Substitutions in a nanobody against an Actinomycetota polyketide cyclase / dehydrase family protein

The starting design was a 122-residue nanobody set against a polyketide cyclase / dehydrase and lipid transport protein from Actinomycetota, or possibly one domain of it. Every structure and binding effect described here was computed, not measured.

Target: MSTIQVADQTFVAAQPVRVGAAVAAPNRWRQWWPDLSLEVREDRAEQGIRWAVSGALTGTMEVWLEPALDGVILHYFLHAEPTGAFDSRKVLELNRIRRVAGKKMSFEIKGELEAGRKPGEPVG

Starting nanobody: QVQLQESGGGLVQAGGSLRLSCAASGSTSSIVIMGWYRQAPGKEREFVATIFRDGIANYADSVKGRFTISRDNAKNTVYLQMNSLKPEDTAVYYCAVAAPRGGGRRGLDNYWGQGTQVTVSS

Predicted structure:
């Protein structure tokens, strides 16, 4: 069981291929996780992406896209250890910070892909 | 298998309110997400709102601030409170749920209700 364990979900009313492309754009990762270095372990396209994580944390990070209704459930996972020494009394706060960061990524993607949809317009 | 029973639709004047309900029955213990969709005449069915088991809700931009989705997990029932209704909200409203496939298969199956008519007159 990792010191940092984030598992979060967000519904995005968009096709999995569009969500997958948005998550997998490398130029965005520094914006979402500025203190992490990410190495792609597996790019699953419309099913998501997995990374090895280094930098402030060491471990694994994943987005899994689960088709549901006319969109996708974006699952975000982070399982990692702080790199170097850390104050074990702050474990809950460290986890909260990382959960917030993952949720910000998810909401940014949701807002972008759902923007401009009109009444009656199919999911894009 | 999940069965859905919708209620609460009707005719209302612009500016009015309605509350839709949808009770899920059958294999409901594993429902991941519940929601509402709508379809106006001559248009494609569109997303309105969804809600996860933990109460996290998601809304279409066109209904944010006017509609509220909620769920009662003990009753496996989802609600849509619709306030400040406009003529463009006129549609058949469908309850929708997604639940795990059986038989060890991965992924979710979608279940849809028969729909309830909402008509907003000017």
């Amino acid at each position: 069981m990792s010191t940092i364990q984030v598992a979060d979900q967000t519904f995005v009313a968009a096709q999995p291929v569009r969500v997958g492309a948005a998550v997998a754009a490398p130029n965005r990762w520094r914006q979402w996780w500025p203190d992490l270095s990410l190495e792609v372990r597996e790019d699953r396209a419309e099913q998501g992406i997995r990374w090895a994580v280094s930098g402030a944390l060491t471990g694994t990070m994943e987005v899994w896209l689960e088709p549901a209704l006319d969109g996708v459930i974006l699952h975000y996972f982070l399982h990692a250890e702080p790199t170097g020494a850390f104050d074990s009394r702050k474990v809950l706060e460290l986890n909260r910070i990382r959960r917030v960061a993952g949720k910000k990524m998810s909401f940014e993607i949701k807002g972008e892909l759902e923007a401009g949809r009109k009444p009656g317009e199919p999911v894009g | 298998q999940v069965q859905l029973q919708e209620s609460g639709g009707g005719l209302v004047q612009a500016g009015g309110s309605l509350r839709l309900s949808c009770a899920a029955s059958g294999s409901t213990s594993s429902i991941v997400i519940m929601g509402w969709y709508r379809q106006a005449p001559g248009k494609e069915r569109e997303f309105v709102a969804t809600i996860f088991r933990d109460g996290i809700a998601n809304y279409a931009d066109s209904v944010k601030g006017r509609f509220t989705i909620s769920r009662d997990n003990a009753k496996n029932t989802v609600y849509l409170q619709m306030n400040s209704l406009k003529p463009e909200d006129t549609a058949v409203y469908y309850c929708a749920v997604a639940a795990p496939r059986g038989g060890g298969r991965r992924g979710l199956d979608n279940y849809w209700g028969q729909g309830t008519q909402v008509t907003v007159s000017s």

Numbering is sequential along each chain and follows no antibody scheme. The nanobody sat mainly over two hydrophobic target residues, F11 on a strand and L69 in a loop. Binder I33, F47, T50, F52 and N58 surrounded F11, while binder I33, Y37, A96, A98 and N110 enclosed L69. Binder Y37 also hydrogen-bonded to target D70. Each step was built on, and compared with, the best design so far, called the baseline.

1. N58->Y replaced a CDR2 asparagine that touched target F11 and K110. The predicted change in binding was an increase, and the variant became the baseline. The tyrosine kept those neighbours, reached target T10 and F107, and hydrogen-bonded to K103 and the Q9 backbone. Its ring probably helped by spanning the space between the target's strand and helix.

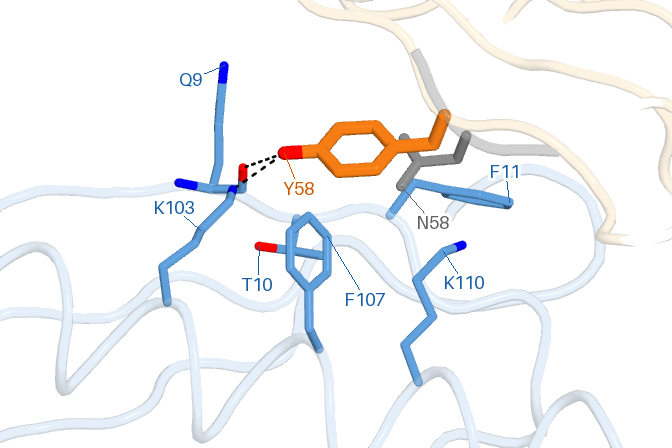
N58->Y, with the old side chain in gray, the new one in orange, and target residues including F11, K103 and F107 in blue. In every panel, a dashed line is a polar contact in that particular model; a bond that most other predictions lack is treated as absent in the text.

2. I33->L altered a CDR1 residue lying against target F11 and L69. Here the substitution kept predicted binding about steady, so I33 stayed. Leucine held both contacts and added target I73, suggesting that a similarly sized aliphatic side chain could do much the same job.

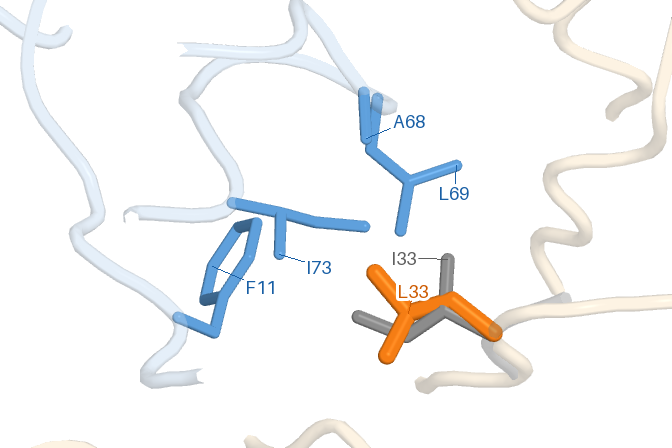
I33->L beside target F11, A68, L69 and I73.

3. T50->R changed a small CDR2 residue resting on target F11. Given this substitution, the variant was expected to fall far short of the baseline in binding, and it was dropped. Arginine formed a salt bridge with target D70, but the nanobody shifted and binder F47 lost target F11 and A13. The long, charged side chain probably could not fit without disturbing the surrounding packing.

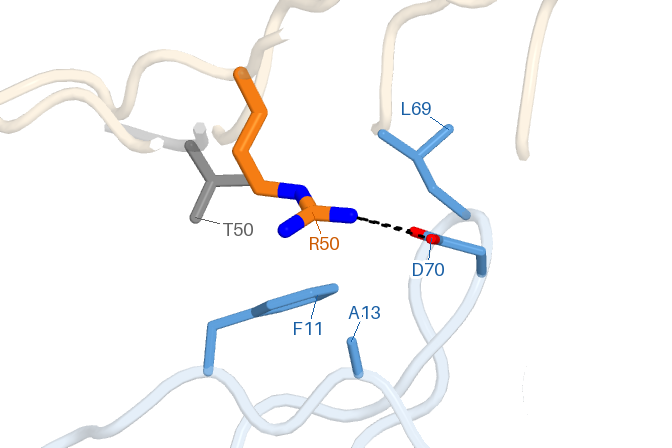
T50->R with target F11, A13, L69 and D70.

4. I56->N + Y59->F changed two CDR2 residues: I56 had no steady target contact, and Y59 only grazed target K110 and E114. Versus the baseline, this variant was predicted to be the stronger binder, and both substitutions were carried forward. N56 still made no lasting contact, but the F59 backbone hydrogen-bonded to target K110, and binder Y58 settled against target K103. A small adjustment along the helix may explain the gain, though neither substitution was tested alone.

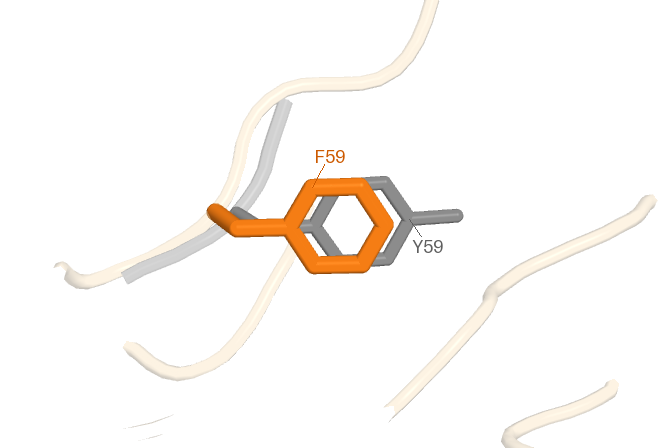
Y59->F, with no target residue near enough to be drawn.

5. I33->F put an aromatic ring at the CDR1 position touching target F11 and L69. Introduced into this binder, it was a large setback for predicted binding and was discarded. The variant could not be placed reliably on the target. Since leucine had been tolerated, the ring was probably too bulky or rigid for this space.

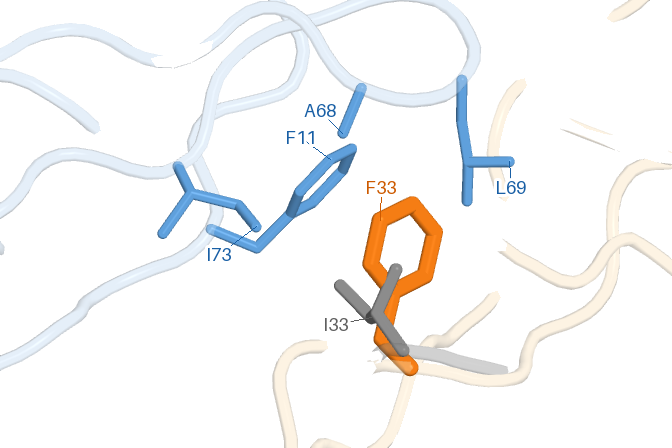
I33->F laid onto the earlier pose, with target F11, A68, L69 and I73.

6. Y58->L replaced the CDR2 tyrosine that contacted target Q9, T10, F11, K103, F107 and K110. The computed effect on binding was a large decrease, so Y58 remained. No dependable pose emerged. Leucine may have suited this site less well than a flat ring, but ring loss cannot be the whole explanation, because the original asparagine had supported a pose.

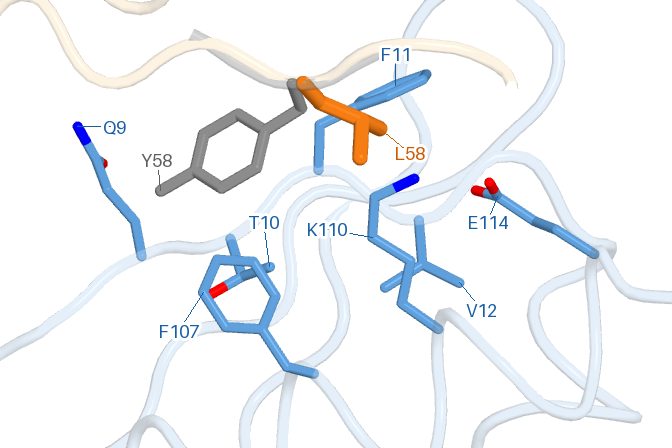
Y58->L laid onto the earlier pose, near target T10, F11, F107 and K110.

7. I33->M + L108->K changed the CDR1 contact with target F11 and L69 and a CDR3 contact with target E66. Here the pair lowered predicted binding sharply and was not kept. Both new residues reached target I73, and the lysine formed a salt bridge with E66. However, binder F52 lost target T10, binder Y58 lost its packing against target K103, and binder F59 lost its hydrogen bond. Loosening CDR2 may have outweighed the gains, with either substitution potentially responsible.

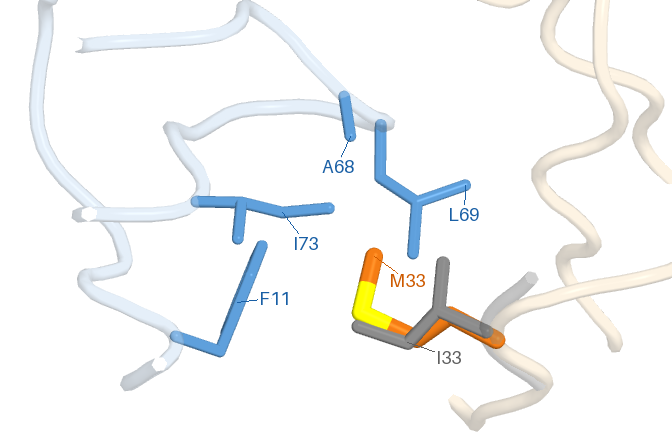
I33->M among target F11, A68, L69 and I73.

8. V32->A + L108->I shortened a CDR1 residue that brushed target I73 and reshaped the CDR3 leucine beside target E66. With these substitutions, the variant was expected to bind far less well than the baseline, which stood. A32 had no steady contact, while I108 touched target E66 and A68. Despite some added packing elsewhere, binder Y37 and E44 lost hydrogen bonds to the backbones of target D70 and G120. The contacts did not clearly explain so large a drop.

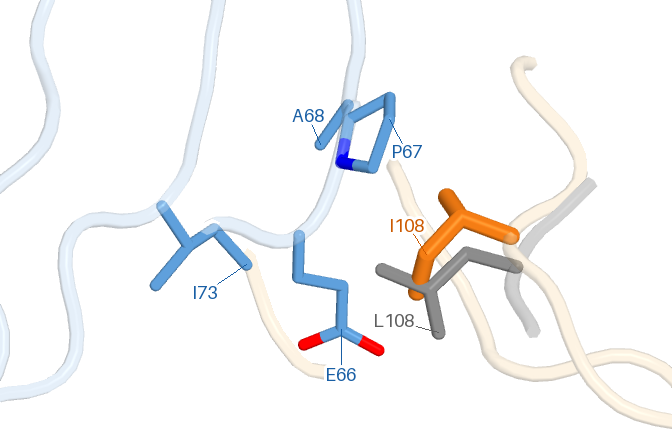
L108->I beside target E66, P67, A68 and I73.

9. F52->L + Y58->F changed two CDR2 aromatics. F52 lay across target Q9, T10, F11 and I73, while Y58 bridged strand and helix, hydrogen-bonding to target Q9 and K103. Against the baseline, the variant was modelled as a roughly equal binder and was not adopted. L52 retained only target I73, and F58 kept target T10, F11 and F107 without the hydrogen bonds. Neither the ring at 52 nor the hydroxyl at 58 seemed essential, although opposing effects could have cancelled.

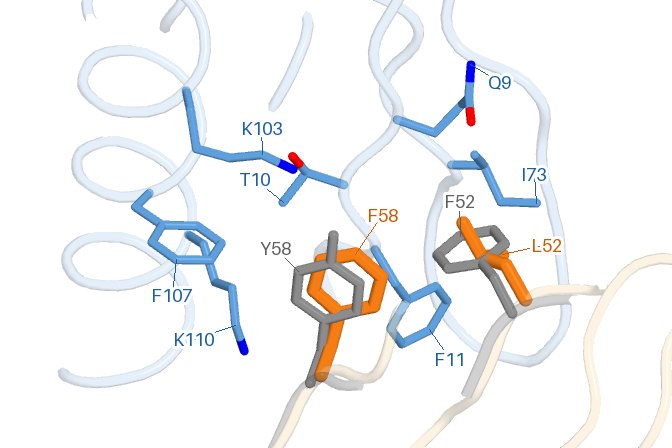
F52->L + Y58->F with target residues including T10, F11, I73 and F107.

10. F52->P replaced that same CDR2 phenylalanine over target Q9, T10, F11 and I73. In this binder, it was a major setback for predicted binding, and F52 stayed. No trustworthy placement was found. Leucine had been tolerated in the previous pair, so proline's constrained backbone and missing amide hydrogen may have distorted CDR2.

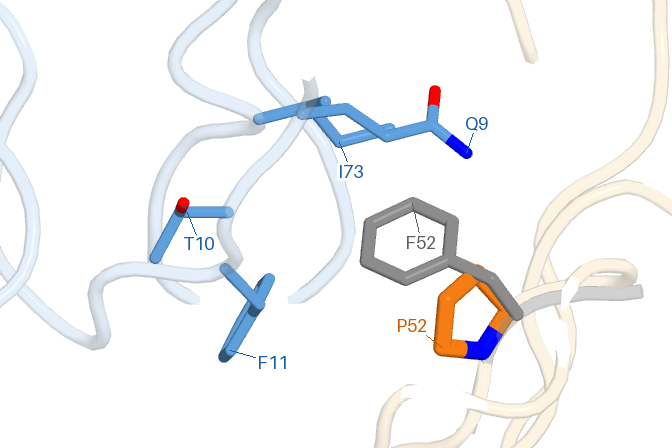
F52->P laid onto the earlier pose, with target Q9, T10, F11 and I73.

11. Y58->N + F59->Y restored two starting CDR2 residues, replacing the ring between target F11 and F107 and the residue whose backbone bonded to target K110. The predicted change in binding was a decrease, and the baseline held. N58 contacted only target F11, including a hydrogen bond to its backbone, and Y59 merely skimmed target K110 and E114. Binder N56 gained a bond to the target Q9 backbone, which apparently did not make up for reduced contact with the helix.

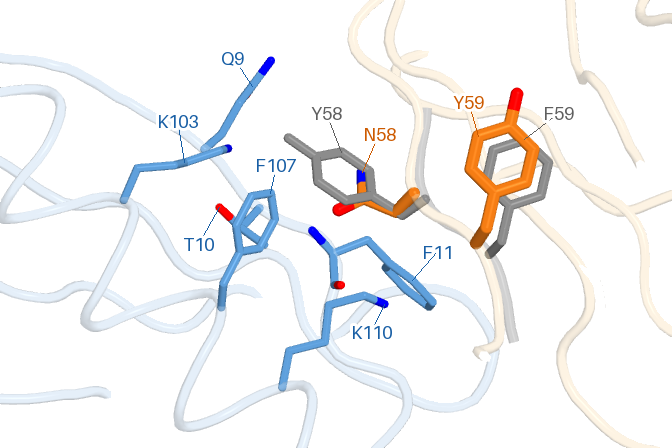
Y58->N + F59->Y near target Q9, F11, K103, F107 and K110.

12. Y58->F + N110->D removed the hydroxyl from the CDR2 tyrosine bonded to target Q9 and K103, and put a charge on the CDR3 residue bonded to the target L69 backbone. Here the pair raised predicted binding and became the baseline. F58 lay against target T10, F11, F107 and K110. Binder D110 kept the backbone bond and added target A68, while binder Y37 gained a hydrogen bond to the L69 backbone and binder W112 closed against L69. A snugger fit around that loop plausibly outweighed some lost framework contacts, but neither substitution could be credited alone.

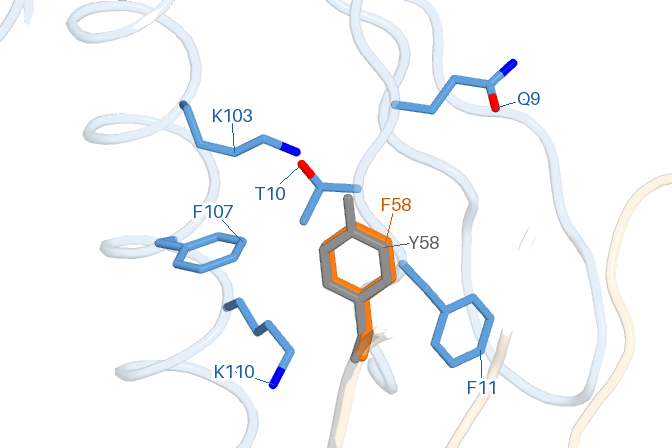
Y58->F with target Q9, T10, F11, K103, F107 and K110.

13. F58->L + D110->E replaced the CDR2 ring between target F11 and F107 and lengthened the CDR3 acid beside target A68 and L69. Given both, the variant was expected to trail the baseline badly in binding and was set aside. Its pose was too uncertain to interpret. Leucine at 58 had already been damaging by itself, so this step revealed little about glutamate.

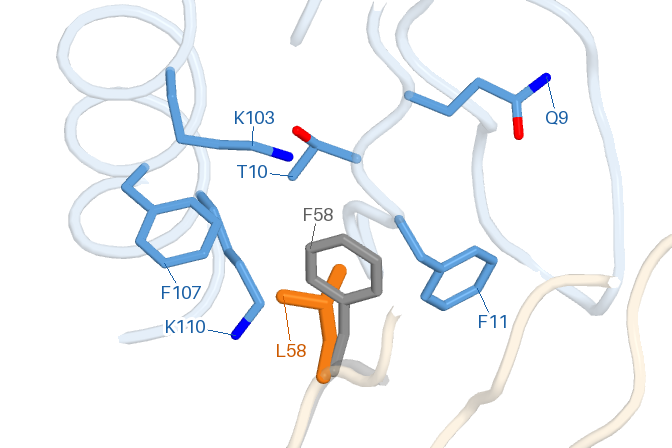
F58->L laid onto the earlier pose, near target T10, F11, F107 and K110.

14. A98->I + L108->F enlarged two CDR3 residues that touched target L69 and E66, respectively. Versus the baseline, this was predicted to be a much weaker binder, and neither substitution was kept. No reliable complex was obtained. Crowding around the target's L69 loop was a plausible cause, from either position or both.

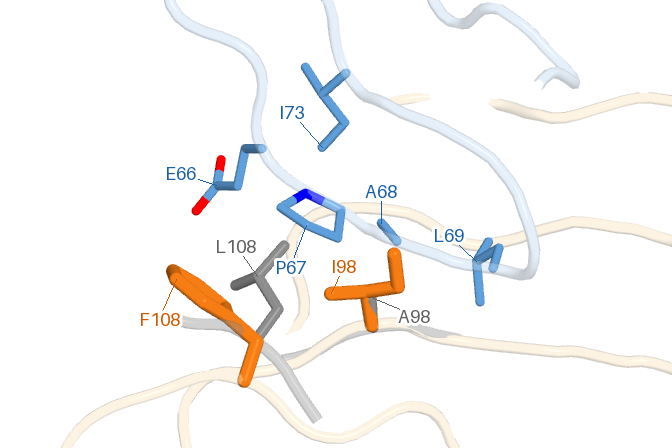
A98->I + L108->F laid onto the earlier pose, with target E66, P67, A68, L69 and I73.

15. F59->Y + D110->N reverted the CDR2 residue bonded to target K110 and the CDR3 residue touching target A68 and L69. Introduced together, they were a setback for modelled binding, leaving the baseline unchanged. Y59 had no steady contact, and binder N110 kept target L69 but lost A68. Binder Y37 traded its bond to the L69 backbone for one to target D70. This supported keeping F59 and D110 together, without separating their contributions.

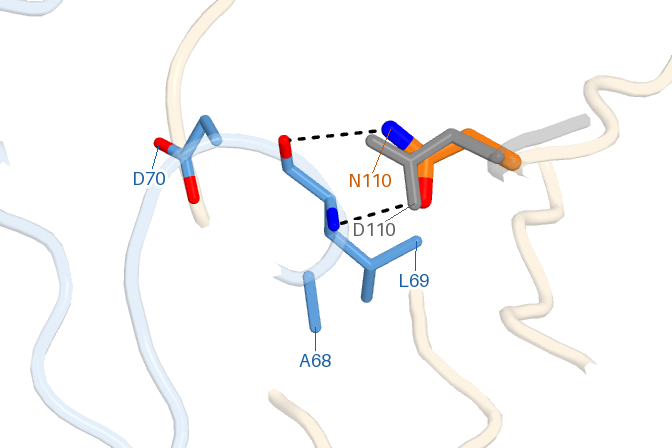
D110->N beside target A68, L69 and D70.

16. L108->S put a small polar residue at the CDR3 position leaning on target E66. The computed effect on binding was a decrease, so leucine stayed. Serine hydrogen-bonded to E66 through both side chain and backbone, but binder F59 lost its bond to target K110. The new bonds, which would compete with water, probably did not repay the lost leucine packing.

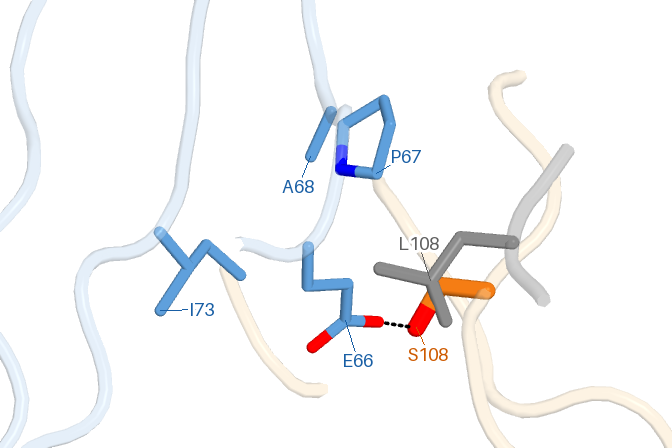
L108->S with target E66, P67, A68 and I73.

The best design came from step 12 and carried I56->N + N58->F + Y59->F + N110->D relative to the start. It was predicted to bind far better than the starting nanobody, with a confidently modelled interface.

Final nanobody: QVQLQESGGGLVQAGGSLRLSCAASGSTSSIVIMGWYRQAPGKEREFVATIFRDGNAFFADSVKGRFTISRDNAKNTVYLQMNSLKPEDTAVYYCAVAAPRGGGRRGLDDYWGQGTQVTVSS

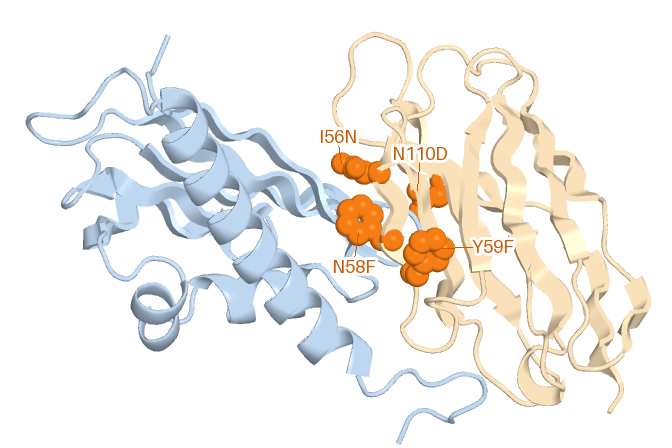
The whole final complex, with the target in pale blue, the binder in pale orange, and side chains differing from the start as orange spheres.

Overall, the predictions favored a close hydrophobic fit around target F11 and L69. On the F11 side, that meant an aromatic ring at binder 58 reaching target F107, supported by binder F47, a compact T50 and a hydrophobic residue at 52. Phenylalanine at binder 59 accompanied a backbone bond to target K110, though it was never tested alone. Binder 33, touching both F11 and L69, suited isoleucine or leucine.

Around target L69, the favored arrangement had small alanines at binder 96 and 98, aromatic Y37 and W112, and D110 bonding to the target backbone. Binder R45 paired with target D70, and leucine remained preferred at binder 108.

The predictions argued against phenylalanine at binder 33, arginine at 50, proline at 52, leucine at 58, serine at 108, and enlarging 98 and 108 together. New salt bridges did not pay off when existing contacts around target F11 were lost.